# An antibody Fv against a plant peptidylprolyl isomerase

The target was a peptidylprolyl isomerase from the flowering-plant group Pentapetalae, possibly a single domain of the full protein. Its site combined strands and loops, with hydrophobic side chains lying beside charged ones.

Target sequence: MLRRRKRYYELKIGGGDTPRRGDLIVIDIMGKVESTGEVFVNTFEGEKKSLALVIGSRPYSKGLCEGIEYVLKTMKAGGKRKVIVPPELGFRENGADLGSGVQIPPHATLEYIVQVDKVSIAPA

Starting Fv: VH: DVQLQESGPSLVKPSQTLSLTCSVTGDSITKDGWSWIRKFPGNRLEYMGFVNSDGNPTYNPSLKSRISITRDTSKNQYYLDLNSVTTEDTATYYCANKDLDYWGQGTLVTVSA VL: DIVLTQSPATLSVTPGNSVSLSCRASQSISGFIHWYQQKSHESPRLLIKYNEPSNSGIPSRFSGSGSGTDFTLSINSVETEDFGMYFCQQDLYYPTTFGGGTKLEIK

Predicted structure:
């Protein structure tokens, strides 16, 4: 019943340290629903507003989810990955409404392309 | 290494169903998604659709309800059925994994009366 | 559907020279572009995905660049085994679509 798919594919390996809980990272990300191809977030386009997030912080916004954060913890600055998120690590049976007519359906498998632009180590 | 091989008829009459098989060796088809792509005379490529690792298909809307992509995990094969073909469906048909890293050799299917 | 226009349709080159192949999208595809090589009687071979080499076996003379709507495949010092068809593919919007191809041939 529960089979773990490969969660990510390495497109480019970065350098430096991976982020720890509490670190700030800056990313560019595209996310889409696997079954429909509907893009629900894309920071590579438009005004190019990279996202900043603190590892371990909740709630998630902008279509981010537990599954993508799990992968981000193992990435380095300059790294780029394709990430596949199963529904149990995404938005589960409820899906999500992201506003402006953008919705993630229930039970969706999600595909992301993510690039870590910066990893900033939190002060002790 | 993953290898893919298309098989099926090379000639199909108009209004019939075009049916192709892709045999996959080197790994289980349950670990990836699997696509069909075709190349028309004149070098135009068209992505037809895929079946995902759970066995659920997604199709190019241009093929509407004419297309079916299915699989048999016990034989490690997946299939294309294209209904109601016309001469405009004459093409070389390729099987490939979902992200198009691995391609079969391709099989030419001619639709002619 | 997103239309990808490749130019030139045919490019004649003497081995050892460098070339650039163009792919233009009908709307922005950010950088979600892939490049394939297809030699006569062979299946397509994925060279470049997301402007990065698809694997470590891709010769370093191949590189992809561009963003938005304008993309380039560069081949530095073309070798005789490089002659054939080259296709671009966008992978941002469903359905994924391909360009019409550029034929690279010996001068």
């Amino acid at each position: 019943m529960l089979r773990r798919r490969k969660r990510y594919y390495e497109l480019k390996i970065g350098g430096g340290d991976t982020p720890r809980r509490g670190d700030l990272i800056v990313i560019d990300i595209m996310g889409k629903v696997e079954s429909t191809g509907e893009v629900f977030v894309n920071t590579f386009e438009g005004e190019k507003k990279s996202l900043a997030l603190v590892i371990g912080s909740r709630p998630y916004s902008k279509g981010l989810c537990e599954g993508i954060e799990y992968v981000l913890k193992t990435m380095k600055a300059g790294g780029k990955r394709k990430v596949i998120v199963p529904p149990e690590l995404g938005f589960r049976e409820n899906g999500a409404d992201l506003g402006s007519g953008v919705q993630i359906p229930p039970h969706a498998t999600l595909e992301y392309i993510v690039q870590v632009d910066k990893v900033s180590i939190a002060p002790a | 290494d993953v290898q893919l091989q298309e098989s099926g008829p090379s000639l199909v009459k108009p209004s019939q169903t075009l049916s192709l098989t892709c045999s996959v060796t080197g790994d289980s088809i349950t670990k990836d998604g699997w696509s069909w792509i075709r190349k028309f005379p004149g070098n135009r490529l068209e992505y037809m659709g895929f079946v995902n690792s759970d066995g659920n298909p997604t199709y190019n809307p241009s093929l509407k309800s004419r297309i079916s992509i299915t699989r048999d995990t016990s034989k490690n094969q997946y299939y294309l059925d294209l209904n109601s073909v016309t001469t405009e469906d004459t093409a070389t048909y390729y099987c490939a994994n979902k992200d198009l890293d691995y391609w079969g050799q391709g099989t030419l299917v001619t639709v002619s009366a | 559907d997103i239309v990808l226009t490749q130019s030139p349709a045919t490019l004649s080159v003497t081995p050892g020279n460098s070339v650039s192949l163009s792919c233009r999208a009908s709307q922005s595809i950010s950088g979600f572009i892939h490049w394939y090589q297809q030699k006569s009687h062979e299946s397509p071979r994925l060279l470049i995905k997301y402007n990065e080499p698809s694997n470590s076996g891709i010769p370093s003379r191949f590189s992809g660049s561009g963003s938005g709507t304008d993309f380039t495949l560069s081949i530095n010092s073309v070798e005789t085994e490089d002659f054939g068809m080259y296709f671009c593919q966008q992978d941002l919007y469903y359905p994924t679509t391909f360009g019409g191809g550029t034929k690279l041939e010996i001068k």

Binder residues are labelled HC (heavy chain) or LC (light chain) and numbered sequentially along each chain; unlabelled residues belong to the target. All structures were modelled, and every statement about binding is a prediction drawn from those models, with nothing measured.

At the start, LC Phe32, Tyr50 and Leu92 together covered the target's hydrophobic Leu11, Met30, Phe44 and Ile113. Salt bridges joined LC Asp91 to Lys32, HC Lys98 to Glu111, and HC Asp99 to Lys82. Each round was built on, and compared with, the best design so far, called the parent sequence.

## The heavy chain around target Glu34

Round 1 combined HC p.Asn52Gln and HC p.Thr58Gln, and predicted binding was much weaker. In CDR-H2, HC Asn52 had grazed Glu34, while HC Thr58 had hydrogen-bonded to the backbone of Ser35. The variant could not be placed reliably on the target. The longer glutamines may have fitted poorly against this loop, although their effects could not be separated.

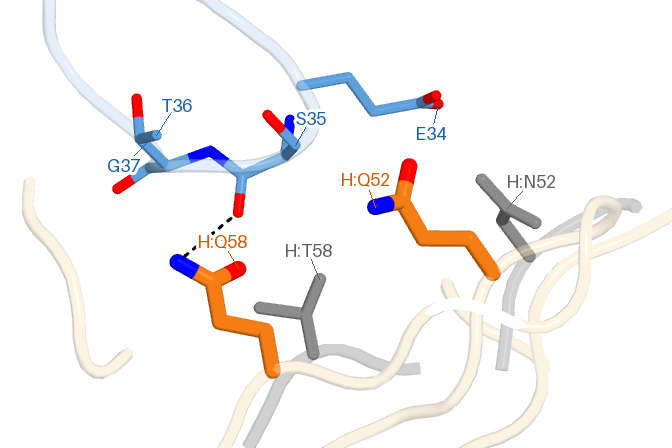
HC p.Asn52Gln and HC p.Thr58Gln, with old side chains in gray, new ones in orange, and target Glu34, Ser35, Thr36 and Gly37 in blue. These views use one predicted model apiece and draw its polar contacts as dashes; the text goes by what most predictions agree on, which may be fewer bonds.

In round 2, HC p.Gly33Arg with HC p.Asp54Val improved predicted binding. Neither original residue had made a steady contact. From CDR-H1, the new arginine formed salt bridges with Glu34 and Glu111, despite lying near the positive Lys82. The valine in CDR-H2 only brushed Arg5. Meanwhile, HC Lys98 lost its contacts with Glu34 and Glu111, along with its closeness to Lys82. Arginine seemed to have taken over the acidic pair, a plausible but unisolated source of the gain. Both replacements entered the parent sequence.

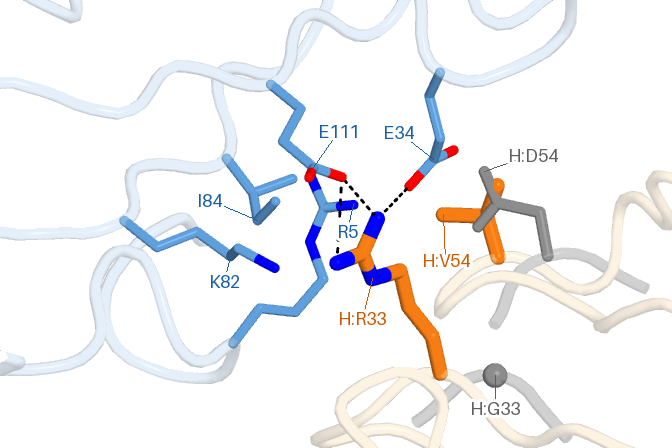
HC p.Gly33Arg and HC p.Asp54Val, with target Arg5, Glu34, Lys82, Ile84 and Glu111.

## The light chain around target Met30

Round 3 introduced LC p.Ser30Tyr and LC p.Leu92Arg, a pair expected to hurt binding greatly. LC Ser30 in CDR-L1 had hydrogen-bonded to Asn42 and Glu45 and rested against Phe44. LC Leu92 in CDR-L3 had packed against Met30 and made a backbone hydrogen bond to Lys32. No dependable model of the complex emerged. Tyrosine may have crowded a small polar position, and arginine may have suited the methionine surface poorly.

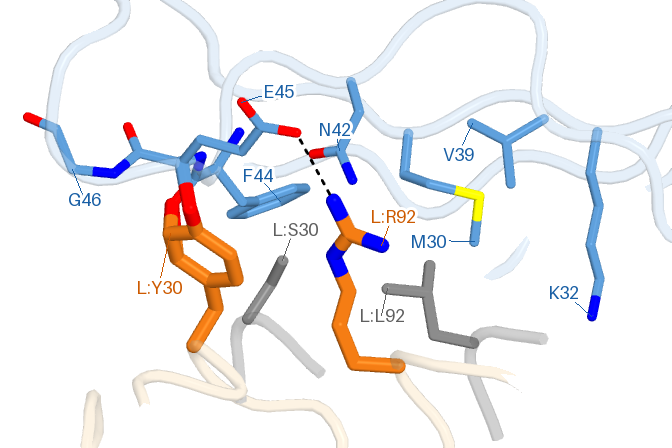
LC p.Ser30Tyr and LC p.Leu92Arg, with target Met30, Lys32, Asn42, Phe44 and Glu45.

With LC p.Phe32Lys and LC p.Lys49Gly in round 4, predicted binding was sharply reduced. The CDR-L1 phenylalanine had lain against Met30, Phe44 and Ile113, and the framework lysine against Leu11. The variant's binding geometry was uncertain. Both replacements probably sacrificed packing, one by exchanging a ring for a flexible, charged chain and the other by removing a side chain entirely.

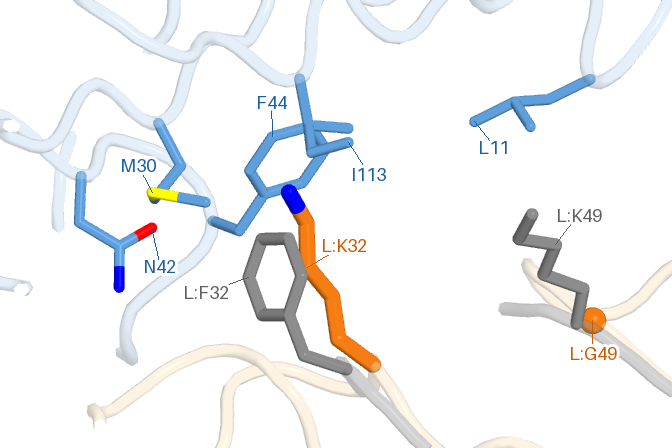
LC p.Phe32Lys and LC p.Lys49Gly laid onto the parent's pose, with target Leu11, Met30, Phe44 and Ile113.

Round 5 tested LC p.Leu92Phe alone, and predicted binding was far weaker. Leucine had supplied packing on Met30 and a backbone hydrogen bond to Lys32, whereas the variant gave no trustworthy contacts to compare. Because phenylalanine is also hydrophobic, the result suggested that size and shape mattered here as well.

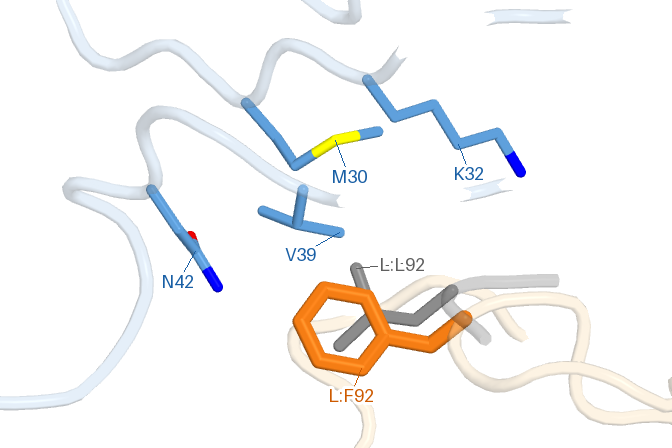
LC p.Leu92Phe, with target Met30, Lys32, Val39 and Asn42.

HC p.Thr30Asp and LC p.Phe32Trp, paired in round 6, greatly reduced predicted binding. HC Thr30 in CDR-H1 had only skimmed Arg5, while LC Phe32 had engaged Met30, Phe44 and Ile113. The complex could not be modelled with confidence. Tryptophan's larger ring may not have reproduced phenylalanine's fit, though the HC replacement could have contributed.

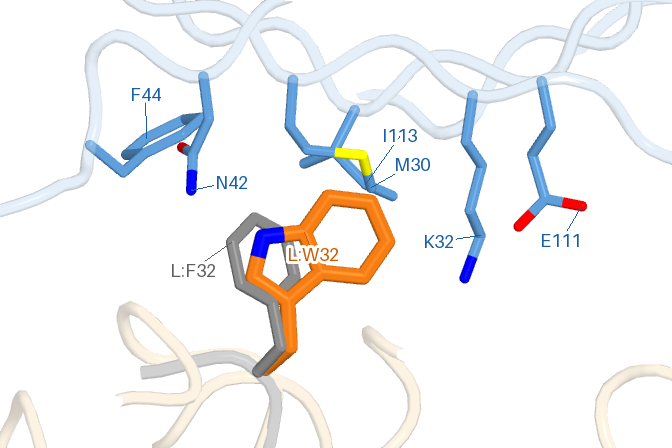
LC p.Phe32Trp laid onto the parent's pose, with target Met30, Lys32, Phe44 and Ile113.

## Heavy-chain loops and the target's basic residues

Round 7 made the single replacement HC p.Lys31Asp, and predicted binding was stronger. This CDR-H1 lysine had lightly touched Lys6, and the aspartate had no steady partner, so direct contacts did not explain the gain. The target's run of basic residues from Arg3 to Arg7 suggested a longer-range effect, with repulsion giving way to attraction. The replacement was kept.

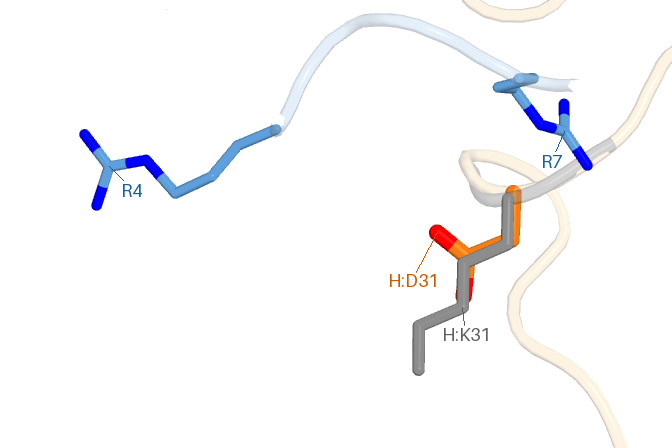
HC p.Lys31Asp, with target Arg4 and Arg7.

In round 8, HC p.Ser53Asp and HC p.Asp99Glu were together expected to help binding. HC position 53 in CDR-H2 made no steady contact before or after. In CDR-H3, glutamate preserved aspartate's salt bridge to Lys82 and added packing against Tyr9 and Lys82, although HC Lys98 again lay near that like-charged lysine. Glutamate's extra methylene may have given better reach, and the added negative charge at HC position 53 may also have mattered. Both joined the parent sequence.

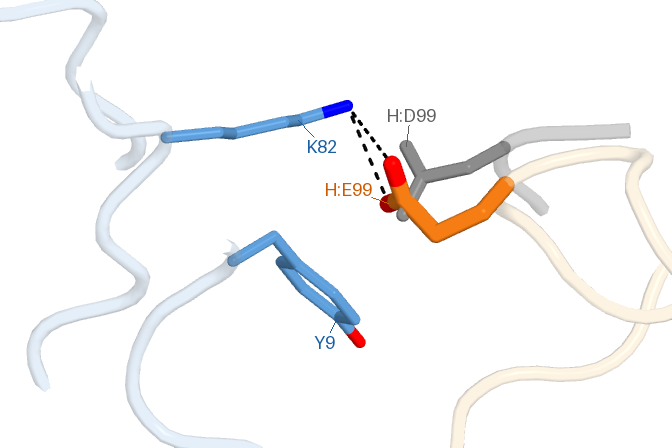
HC p.Asp99Glu, with target Tyr9 and Lys82.

## CDR-L1 and target Phe44

Round 9 paired HC p.Asp27Phe with LC p.Phe32Lys, leaving predicted binding much weaker. HC Asp27 in CDR-H1 had no steady contact to lose, but LC Phe32 had covered Met30, Phe44 and Ile113. As in round 4, no reliable placement was found. The shared lysine replacement was the likelier cause, though it was never tested alone.

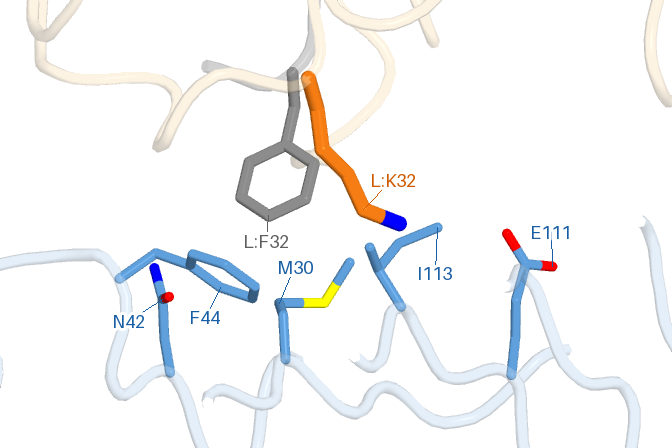
LC p.Phe32Lys laid onto the parent's pose, with target Met30, Phe44, Glu111 and Ile113.

For LC p.Ser28Gly and LC p.Phe32Gln in round 10, predicted binding was greatly reduced. At LC position 28, serine and glycine alike just grazed Glu45. Glutamine lost the ring's contact with Phe44 and scarcely reached Met30 and Ile113. Elsewhere, HC Asp31 gained packing on Arg3, LC Ser30 gained packing on Glu45, and LC Asp91 no longer lay near the like-charged Glu111. These shifts apparently could not make up for the lost hydrophobic cover.

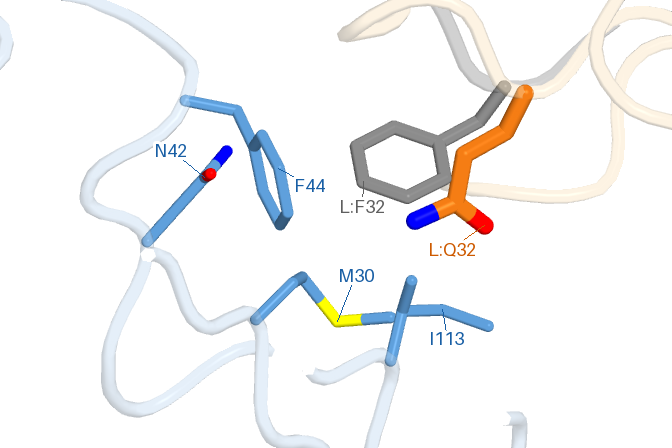
LC p.Phe32Gln, with target Met30, Asn42, Phe44 and Ile113.

## CDR-H3 and target Lys82

Round 11 brought HC p.Asp53Thr and HC p.Glu99Thr, which were expected to hurt binding severely. HC Asp53 had lacked a steady partner, whereas HC Glu99 had packed against Tyr9 and Lys82 and formed a salt bridge with the latter. The variant's position on the target was unresolved. Short, neutral threonine cannot form that bridge, which offered one explanation alongside the overall loss of negative charge.

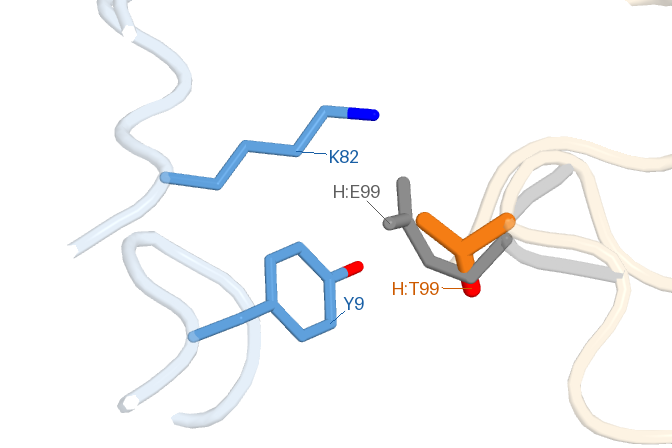
HC p.Glu99Thr laid onto the parent's pose, with target Tyr9 and Lys82.

After HC p.Arg33Asn and HC p.Glu99Val in round 12, predicted binding was far weaker. Arginine's salt bridges to Glu34 and Glu111, and its packing on Ile84, gave way to a hydrogen bond from asparagine to Glu34. Valine still touched Tyr9 but lost Lys82. HC Asp32 gained a hydrogen bond to Tyr9, HC Lys98 regained its bridge to Glu111, and LC Asp91 was no longer close to that glutamate. The lost charge pairs probably outweighed these compensations.

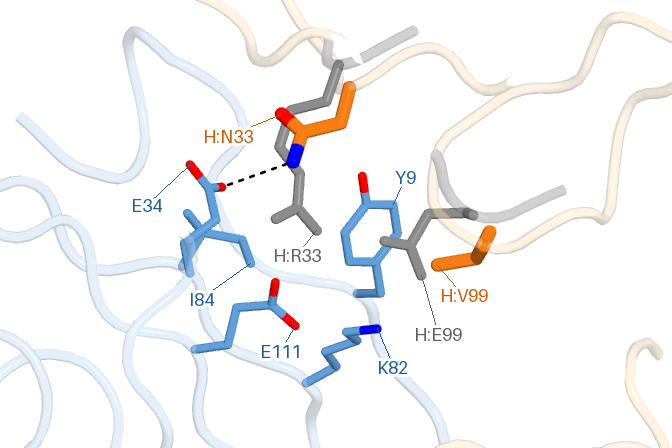
HC p.Arg33Asn and HC p.Glu99Val, with target Tyr9, Glu34, Lys82, Ile84 and Glu111.

## CDR-L3 and the heavy-chain loops

Round 13 combined HC p.Asp53Trp with LC p.Tyr94Gln, and predicted binding was reduced. Tryptophan lay against Arg7 and Ile84, where aspartate had made no steady contact. In CDR-L3, glutamine retained tyrosine's packing on Gly37 and added a hydrogen bond to its backbone. HC Asp32 also gained packing on Lys6. These added contacts did not explain the decline, which may have reflected losing an acid near the basic stretch or losing the tyrosine ring.

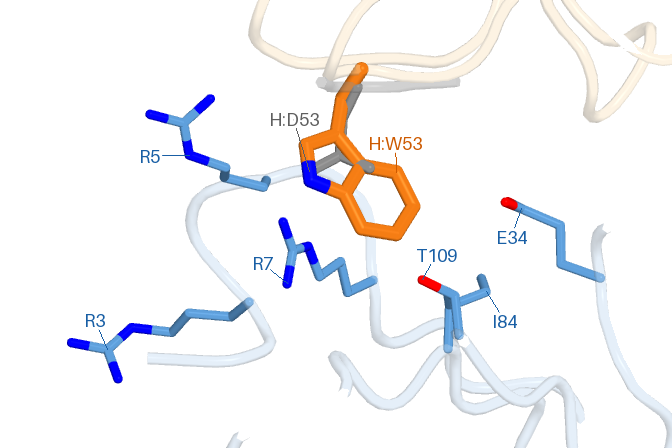
HC p.Asp53Trp, with target Arg3, Arg5, Arg7, Glu34 and Ile84.

In round 14, HC p.Glu99Arg and LC p.Leu92Ala made predicted binding much weaker. The glutamate had engaged Tyr9 and Lys82, and the leucine Met30 and Lys32. No convincing arrangement of the complex was obtained. Arginine presumably turned attraction to Lys82 into repulsion, while alanine was probably too short to cover Met30.

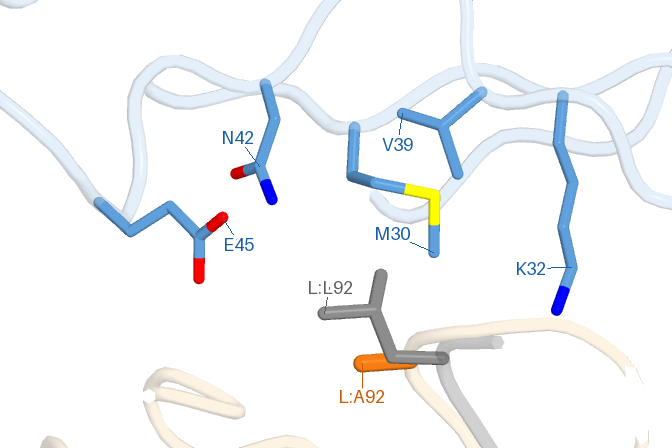
LC p.Leu92Ala, with target Met30, Lys32, Val39, Asn42 and Glu45.

## The interface as a whole

The best design was the parent sequence established in round 8, with far stronger predicted binding than the start and a confidently modelled interface. Its HC carried p.Lys31Asp, p.Gly33Arg, p.Ser53Asp, p.Asp54Val and p.Asp99Glu, and its LC was unchanged.

Final Fv: VH: DVQLQESGPSLVKPSQTLSLTCSVTGDSITDDRWSWIRKFPGNRLEYMGFVNDVGNPTYNPSLKSRISITRDTSKNQYYLDLNSVTTEDTATYYCANKELDYWGQGTLVTVSA VL: DIVLTQSPATLSVTPGNSVSLSCRASQSISGFIHWYQQKSHESPRLLIKYNEPSNSGIPSRFSGSGSGTDFTLSINSVETEDFGMYFCQQDLYYPTTFGGGTKLEIK

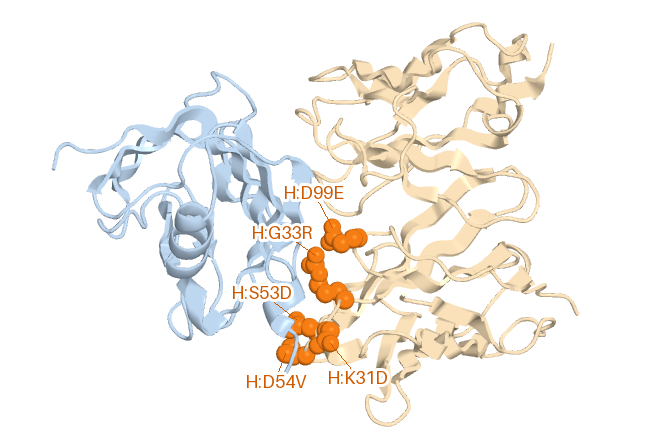
The whole final complex, with the target in pale blue, the binder in pale orange, and side chains that differ from the start as orange spheres.

On the light chain, the predictions favored keeping LC Phe32 over Met30, Phe44 and Ile113, and LC Leu92 against Met30. The small, polar LC Ser30 supplied hydrogen bonds to Asn42 and Glu45, and LC Lys49 rested on Leu11. LC Tyr50 on Leu11 and Ile113, and LC Asp91 paired with Lys32, also persisted but were never varied.

On the heavy chain, the predictions favored complementary charge: arginine at HC position 33 for Glu34 and Glu111, glutamate at HC position 99 for Lys82 and Tyr9, and aspartate at HC position 31 and, less certainly, 53. They disfavored variants that removed these charges or changed the size or polarity of LC Phe32 and LC Leu92. Only the replacements HC p.Lys31Asp and LC p.Leu92Phe were tested alone, so the other preferences remained inferences from paired changes.